User: What is the starting design, and how does it sit on its target?

The target is a Pseudomonas phosphoribosyltransferase: MNAFDDRRHAGKALAEALRERPMHEPLLLALPRGGVPVAYEISLALQYPLELMLVRKIGAPGHEEYAVGAVVEGDPPRWVKDEDLLRQLRLAPDWFERRLAEQLREIERRRARYGGQQPLASRRGRDLILVDDGLATGNSVRAALQALREDDPRRIILAVPVGPPATVEKLRPLVDELVCLLTPEDFHSVGHYYRDFHQLDDQEVVDLLRPSRTPSGA

The starting minibinder is: MSKKKKKKKIAKKILKAIVKAQKKAFKIINIIEEIIKKLKKLSESGLLSKEEEEKVFDIRAKLIIAAMKVMGIRETLFKIDDEVYRLMK

A model of the two together, with the target as the first chain:
């Protein structure tokens, strides 16, 4: 198989790859927006609870793509900072605190757009399955994985349909398991591996996350 | 050959070149990271004066900034790849 029909097809394929793995209190964590249809199909097939997980990178000044830290939505929110990198960039002690506060406000703003009313599930001691529709640089996924360790889960599993072999190998030490269905040597963009890769809007995400459609993470 | 088929042939060549550039950018990032790692080991070796340690710290900072720039190029190349692909779809 050189391509998926759409994100939901890829999710069904990931569900089959995950089906035989023993899990302890699994929780699917979907990265918006593309990870949501993928994780939705996994949730339906395996009856694992599903949550949207908002994550924000805290980027270096002038180089936003390069993380000096990350914050993950939660109760409480979790965050990490790269102390060595902050010192090497000679950033003021309160710089990170201001950026963290900014990203927490943005998380609240984005959560309001998706409408969830339910409290977020505890992640402590659970097998967390982080889901996206594919990897390119892996920078946002790396940031999310590092921050998730602060919740003290039992295991972190990364499940994605497609990604470059080099990115997969750089991420593998950060997880307990990594499931990636396609690792094309000449990786292009994620959209190359989907026949339908339309840009999802917030309403599509909301529709898939309605409480009556998927098990909630409690 | 139709205009649509000619465009797809040209686009495939462009996409192949972009993939080559993405792979080279990733290689440069890995090399820079190895240099930073070696300089950190040198700093921790006990072989340097305090003045030399400060200079090595500044050199590592410059290398981190260089890696950041190459990472930005790589992200841009992935976006361009997607845009070229969508143009031809």
């Amino acid at each position: 198989m050189n391509a998926f029909d759409d994100r939901r097809h890829a999710g069904k394929a990931l569900a089959e790859a995950l089906r035989e793995r023993p899990m302890h209190e699994p929780l699917l964590l979907a990265l918006p927006r593309g990870g949501v249809p993928v994780a939705y199909e996994i949730s339906l097939a395996l009856q694992y609870p599903l949550e949207l997980m908002l994550v924000r990178k805290i980027g270096a000044p002038g180089h936003e793509e390069y993380a000096v830290g990350a914050v993950v939505e939660g109760d409480p929110p979790r965050w990490v900072k790269d102390e060595d990198l902050l010192r090497q960039l000679r950033l003021a002690p309160d710089w990170f605190e201001r950026r963290l506060a900014e990203q927490l406000r943005e998380i609240e703003r984005r959560r309001a757009r998706y409408g969830g009313q339910q409290p977020l599930a505890s992640r402590r001691g659970r097998d967390l399955i982080l889901v996206d529709d594919g990897l390119a640089t892996g920078n946002s996924v790396r940031a999310a994985l590092q921050a998730l360790r602060e919740d003290d889960p039992r295991r972190i599993i990364l499940a994605v349909p497609v990604g470059p072999p080099a990115t997969v190998e750089k991420l593998r030490p950060l997880v307990d398991e990594l499931v990636c269905l396609l690792t094309p040597e000449d990786f292009h963009s994620v959209g190359h591996y989907y026949r339908d890769f339309h840009q999802l809007d917030d309403q599509e995400v909301v529709d898939l996350l309605r409480p009556s459609r998927t098990p909630s993470g409690a | 050959m139709s205009k649509k088929k000619k465009k797809k042939k040209i686009a495939k060549k462009i996409l192949k070149a972009i993939v080559k550039a993405q792979k080279k950018a990733f290689k440069i990032i890995n090399i820079i990271e190895e240099i930073i790692k070696k300089l950190k080991k040198l700093s921790e070796s006990g072989l340097l004066s305090k003045e030399e340690e400060e200079k090595v710290f500044d050199i590592r900072a410059k290398l981190i900034i260089a890696a950041m720039k190459v990472m930005g190029i790589r992200e841009t190349l992935f976006k361009i790849d997607d845009e070229v692909y969508r143009l031809m779809k």

Reply: Every structure and binding verdict here comes from computation, not measurement. The binder lays two helices across the target. On the first, Leu15 and Val19 rest against the target's Asp186–His192 stretch, while Lys23 and Glu33 form salt bridges with target Asp186 and Lys170. On the second, Phe57, Ile64 and Met68 cover a patch around target Tyr66 and Gln88. Farther along, binder Phe78 nestles against target Ala136, Thr137, Phe187 and His188, and binder Asp81 hydrogen-bonds to target His188, Ser189 and His192.

User: Taking this as the template, does the Glu54→Leu/Ile65→Leu mutant bind better?

Reply: No, they are predicted to be on par, so the template stays. Leucine at 54 cannot keep the salt bridge to target Arg90, and Leu65, like the isoleucine, only grazes target His63. That bridge seems dispensable, though a new backbone hydrogen bond from binder Ala61 to target Gln88 may compensate.

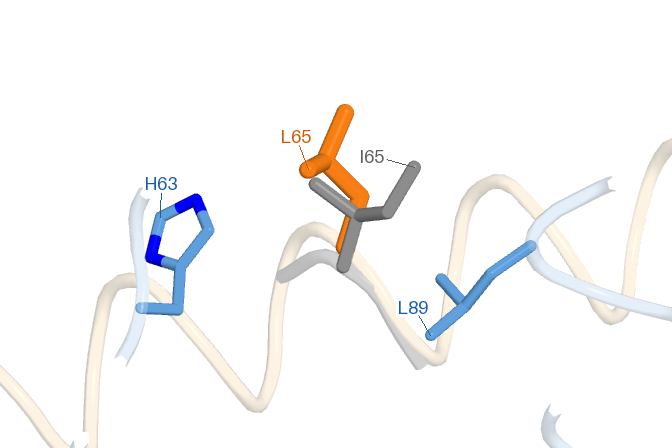
Ile65→Leu near target His63 and Leu89, with the old side chain gray, the new one orange and target residues blue. Here and below, any dashes link polar atoms that lie close in one sampled model; the text counts only contacts that most of the models share.

User: Is the binder improved by Arg60→Thr/Phe78→Thr/Asp82→His?

Reply: It appears not; predicted binding worsens, and the template stands. The mutant has no reliable placement, so its contacts are unknown. In the template, Arg60 leans on target Gln88 and Asp82 hydrogen-bonds to target Ser189. Threonine probably cannot fill the space of the Phe78 ring, but any of these edits could be responsible.

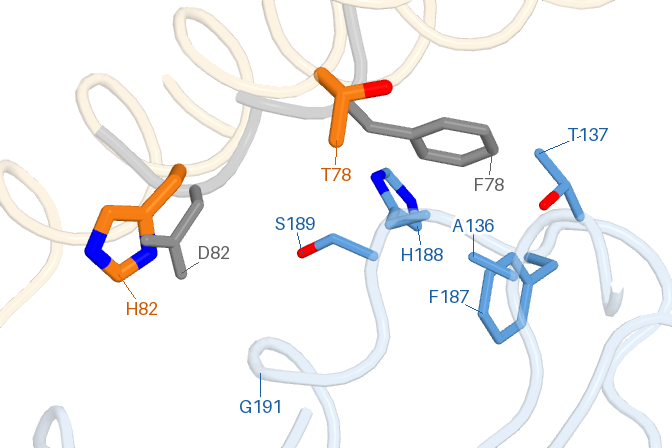
Phe78→Thr/Asp82→His with target Ala136, Thr137, Phe187, His188 and Ser189.

User: True or false: Glu33→Lys/Lys69→Glu/Phe78→Tyr binds less tightly than the template.

Reply: False; computed binding is roughly equal, and the edits are dropped. Tyr78 keeps all the phenylalanine's partners, suggesting that the site accepts either ring. Lys33 loses the salt bridge to target Lys170 and Glu69 hardly reaches target His63, without evident net cost.

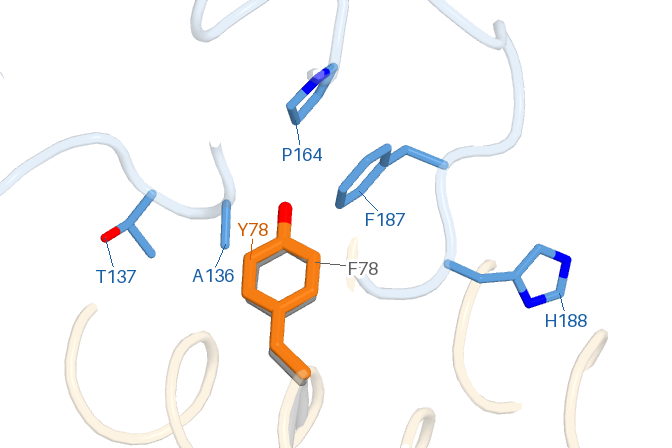
Phe78→Tyr among target Ala136, Thr137, Phe187 and His188.

User: Say whether Phe57→Ala/Arg74→Ile/Asp81→Glu raises binding.

Reply: It doesn't; it lowers predicted binding, so we keep the template. No convincing bound structure emerges. Alanine removes the ring lying across target Arg87, Gln88 and Arg90, and isoleucine replaces the arginine against target Thr137. Glu81 keeps its charge but is longer, which could misalign the hydrogen bonds there.

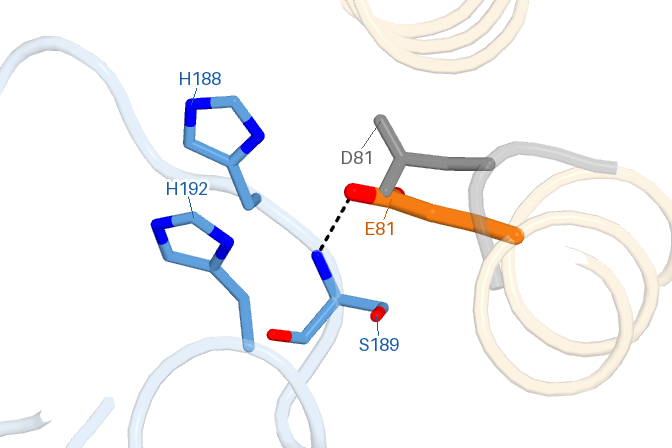
Asp81→Glu beside target His188, Ser189 and His192.

User: Is Ala61→Gln/Asp81→Tyr a better binder than the template?

Reply: No, it is predicted to be poorer and is set aside. Its position on the target is uncertain. Ala61 only brushes target Gln88, whereas Asp81 centres a polar network that a bulky tyrosine could hardly reproduce. That makes Tyr81 the likelier cause, although Gln61 is not cleared.

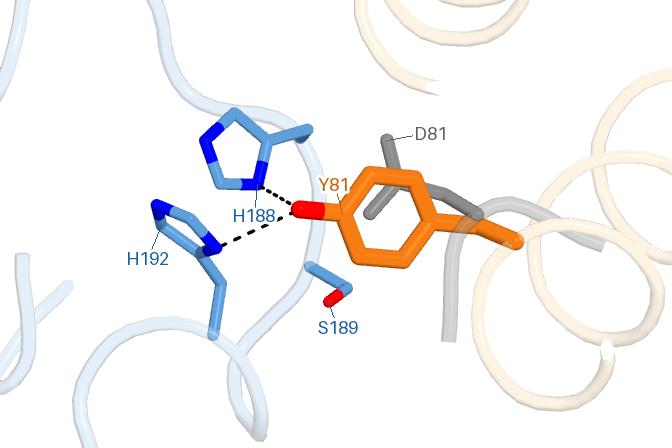
Asp81→Tyr with target His188, Ser189 and His192.

User: Does Leu15→Val/Phe78→Ala improve the binder?

Reply: Apparently not; modelled binding weakens, and the template remains. There is no trustworthy complex to inspect. Valine shortens the side chain that meets target His192, and alanine strips away the ring against target Phe187 and His188. Alongside the threonine and tyrosine mutants, this suggests that position 78 needs aromatic bulk.

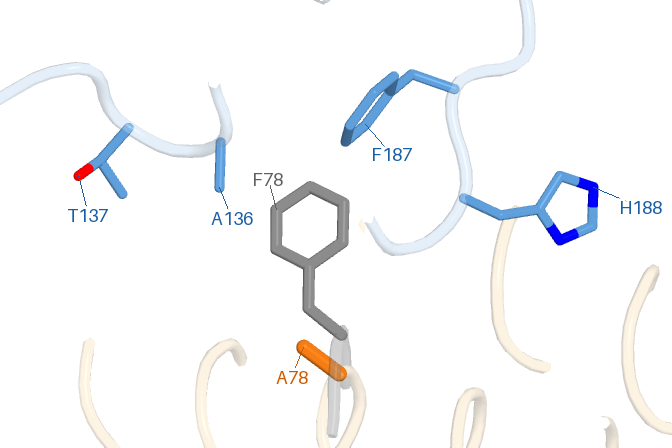
Phe78→Ala facing target Ala136, Thr137, Phe187 and His188.

User: True or false: Ile35→Met/Ala61→Asn binds less tightly than the template.

Reply: False; it is predicted to bind more tightly and becomes the template. The contacts don't explain why. Position 35 has no lasting target contact before or after, Asn61 only skims target Gln88 and Leu89, and binder Asp82 actually loses its hydrogen bond to target Ser189.

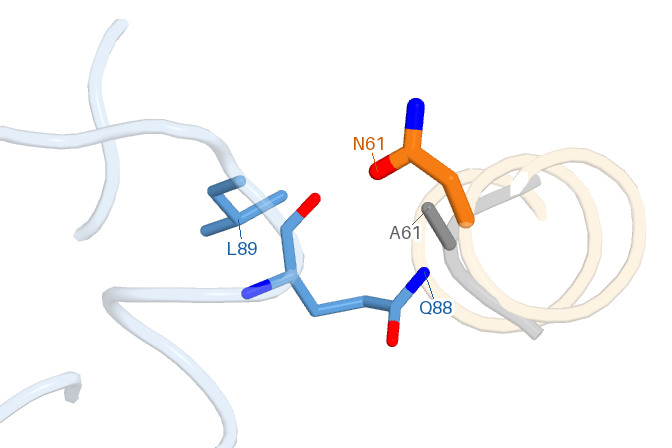
Ala61→Asn next to target Gln88 and Leu89.

User: Does Val19→Ala/Glu33→Arg/Met68→Phe raise binding?

Reply: It doesn't; predicted binding falls sharply, and the edits are discarded. The mutant finds no dependable pose. Flexible Met68 fits among target Ala60, His63, Tyr66 and Leu89, where a rigid ring may clash. Ala19 offers less surface to target Asp186 and His188. Arg33 reverses the charge facing target Lys170, but the earlier lysine mutant tolerates that, so I suspect the packing changes more.

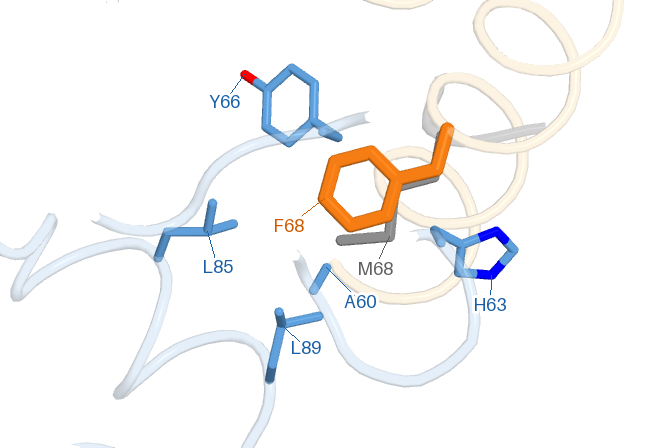
Met68→Phe amid target Ala60, His63, Tyr66, Leu85 and Leu89.

User: Would Ala67→Asn/Glu75→Lys make a better binder?

Reply: Yes, it is predicted to be better, and it takes over as the template. Glu75 lies against target Glu65, acid beside acid. Lys75 gives up a hydrogen bond to target Thr137 but forms a salt bridge with that glutamate, plausibly turning repulsion into attraction. Asn67 makes no steady contact, though it may contribute indirectly as binder Ile64 and Met71 settle against target Tyr66.

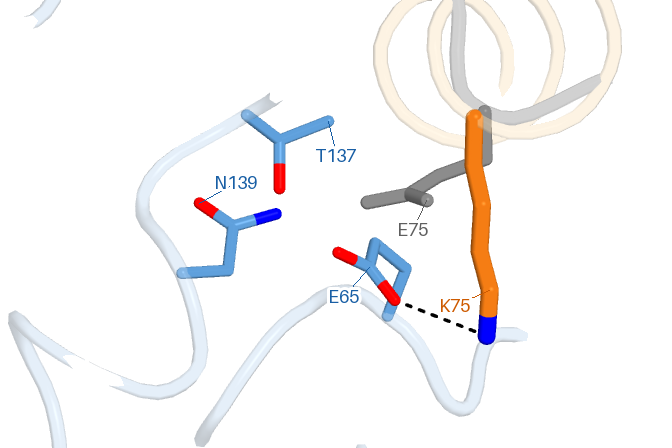
Glu75→Lys with target Glu65, Thr137 and Asn139.

User: Is the binder improved by Ile64→Asn/Lys75→Trp?

Reply: It appears not; computed binding worsens, so the template holds. Ile64 touches target Tyr66, Leu85 and Gln88, while polar Asn64 keeps only Leu85. Trp75 lies against target Glu65 and Thr137 but cannot form the salt bridge. Losing either the hydrophobic packing or the charge pair could explain the decline.

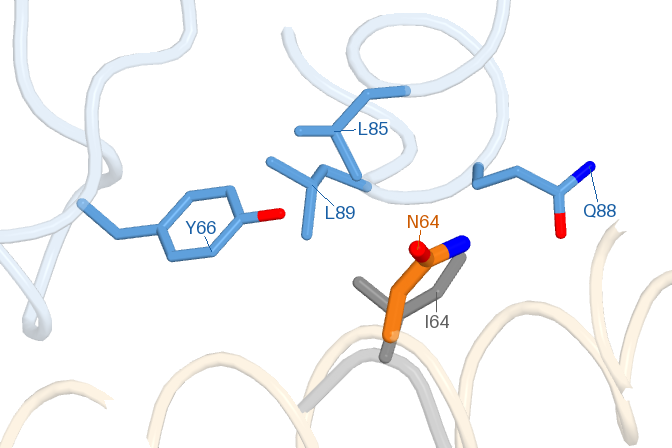
Ile64→Asn near target Tyr66, Leu85, Gln88 and Leu89.

User: True or false: Ala11→Leu/Lys69→Tyr binds less tightly than the template.

Reply: False; tighter binding is predicted, making this the new template. Tyr69 rests on target His63 as the lysine does, and its ring may offer the histidine a broader face. Leu11 stays off the target but could steady the binder's fold. Elsewhere, binder Gln22 gains a hydrogen bond to the backbone of target Phe187.

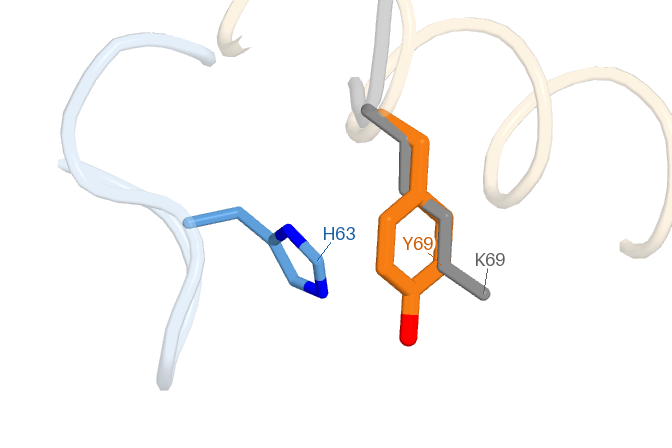
Lys69→Tyr beside target His63.

User: Say whether Glu33→Asp/Asn67→Lys raises binding.

Reply: It doesn't; it lowers expected binding and is not kept. Asp33 retains the salt bridge to target Lys170, and Lys67 touches target Tyr66 as Asn67 does in the current template. The losses lie elsewhere: binder Gln22 lets go of target Phe187, and binder Lys23 of target Glu185. The first helix may shift, but neither edit is clearly the cause.

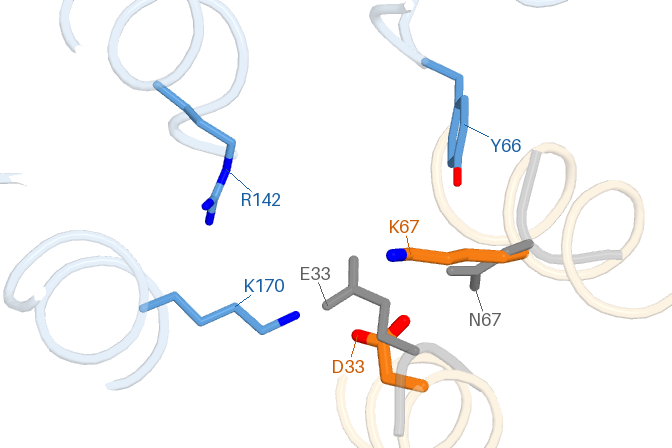
Glu33→Asp/Asn67→Lys with target Tyr66, Arg142 and Lys170.

User: Is Phe26→Val/Asp81→Asn a better binder than the template?

Reply: No, it is predicted to be poorer, and the template is unchanged. Phe26 spans target Ala166, Thr167 and Lys170, whereas valine reaches only Ala166. Asn81 hydrogen-bonds to the backbone of target His188 but loses the bond to His192. Every replacement of Asp81 so far accompanies a decline, hinting that both its length and charge matter, though it never changes alone.

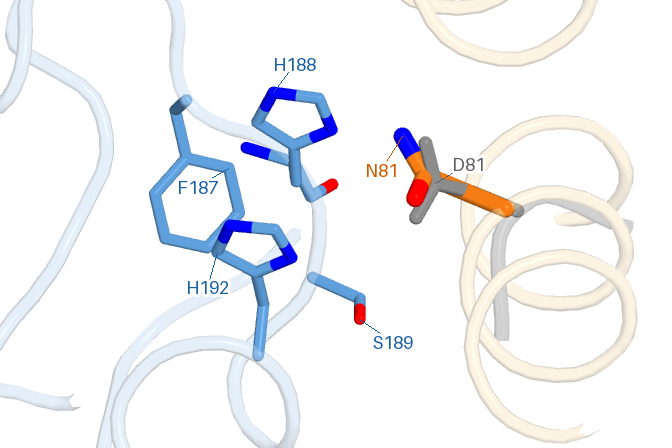
Asp81→Asn among target Phe187, His188, Ser189 and His192.

User: Is the binder improved by Gln22→Asn/Ile65→Tyr/Arg74→Gln?

Reply: It appears so; predicted binding strengthens, and this becomes the template. Tyr65 reaches target Leu89, where the isoleucine has no stable contact. Gln74 lies against target Thr137, replacing the arginine's hydrogen bond to Thr167, while Asn22 drops the bond to target Phe187. Binder Glu33 also gains a salt bridge to target Arg142, and binder Asp81 a hydrogen bond to target Ser189. The gain may reflect a better overall seating.

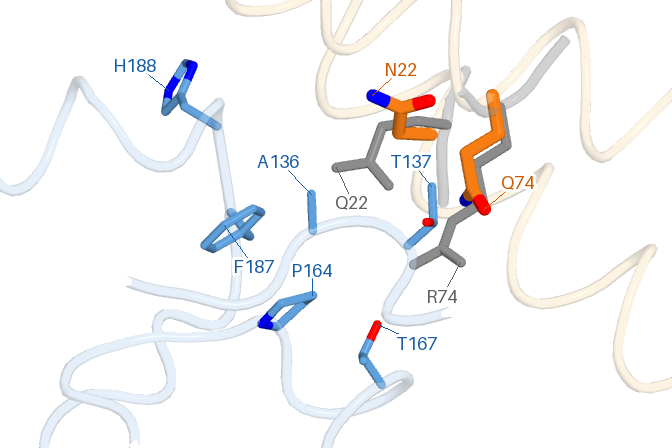
Arg74→Gln/Gln22→Asn with target Thr137, Thr167, Phe187 and His188.

User: True or false: Ile32→Leu/Met71→Asn/Asp82→Glu binds less tightly than the template.

Reply: False; modelled binding is about equal, so the template stays. Met71 lies against target Glu65 and Tyr66. Asn71 keeps Tyr66 and trades Glu65 for a hydrogen bond to target Asn139, perhaps an even exchange. Position 32 remains off the interface, and either acid at 82 scarcely meets target Ser189.

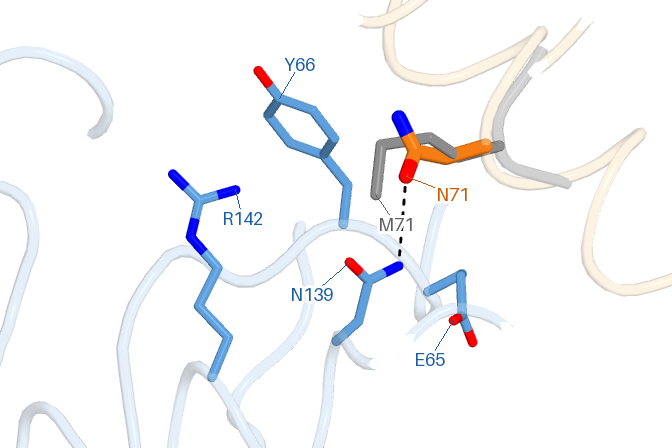
Met71→Asn near target Glu65, Tyr66 and Asn139.

User: Does Met71→Glu/Asp82→Asn/Lys89→Arg raise binding?

Reply: It doesn't; predicted binding drops, and the edits are left behind. Glu71 keeps target Tyr66 but loses target Glu65, whose like charge may repel it. Positions 82 and 89 remain only marginally in touch with target Ser189 and Arg195. Binder Asn30 also loses its hydrogen bond to target Lys170.

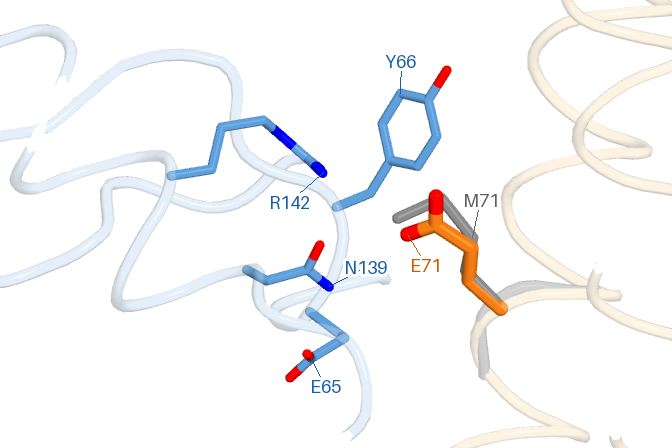
Met71→Glu with target Glu65, Tyr66, Asn139 and Arg142.

User: Which design comes out best overall?

Reply: It is the current template, carrying Ala11→Leu/Gln22→Asn/Ile35→Met/Ala61→Asn/Ile65→Tyr/Ala67→Asn/Lys69→Tyr/Arg74→Gln/Glu75→Lys. It is predicted to bind far better than the start, with a confidently modelled interface.

Its sequence is: MSKKKKKKKILKKILKAIVKANKKAFKIINIIEEMIKKLKKLSESGLLSKEEEEKVFDIRNKLIYANMYVMGIQKTLFKIDDEVYRLMK

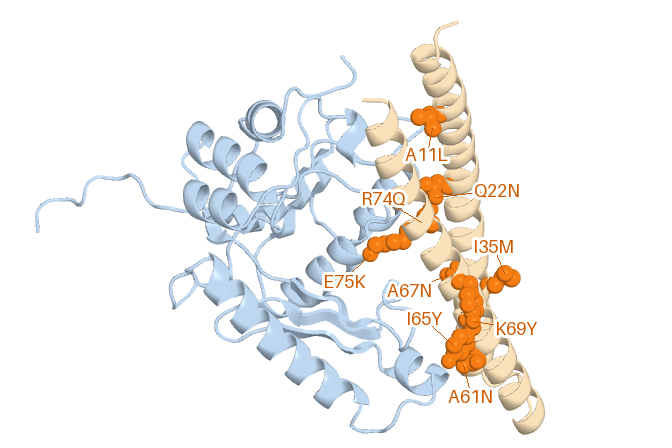
The final complex, with the target pale blue, the binder pale orange and side chains that differ from the start as orange spheres.

User: What does this target want from a binder?

Reply: Because the edits come in groups, the lessons about single positions are inferences. The predictions favor an aromatic ring at binder position 78, against target Phe187 and His188, and aspartate at 81 for the neighbouring hydrogen bonds. Around target His63, Tyr66 and Leu89, they favor hydrophobic Ile64 and flexible Met68, with tyrosines at 65 and 69. Facing target Glu65, they favor lysine at binder position 75 and an uncharged residue at 71.

Binder Leu15, Val19, Phe26 and Phe57 supply further packing and seem worth keeping at full size, while the salt bridges from binder positions 33 and 54 look less essential. The predictions argue against shrinking position 78, replacing Asp81, making 64 polar, forcing a ring into 68, or placing an acid beside the target's Glu65.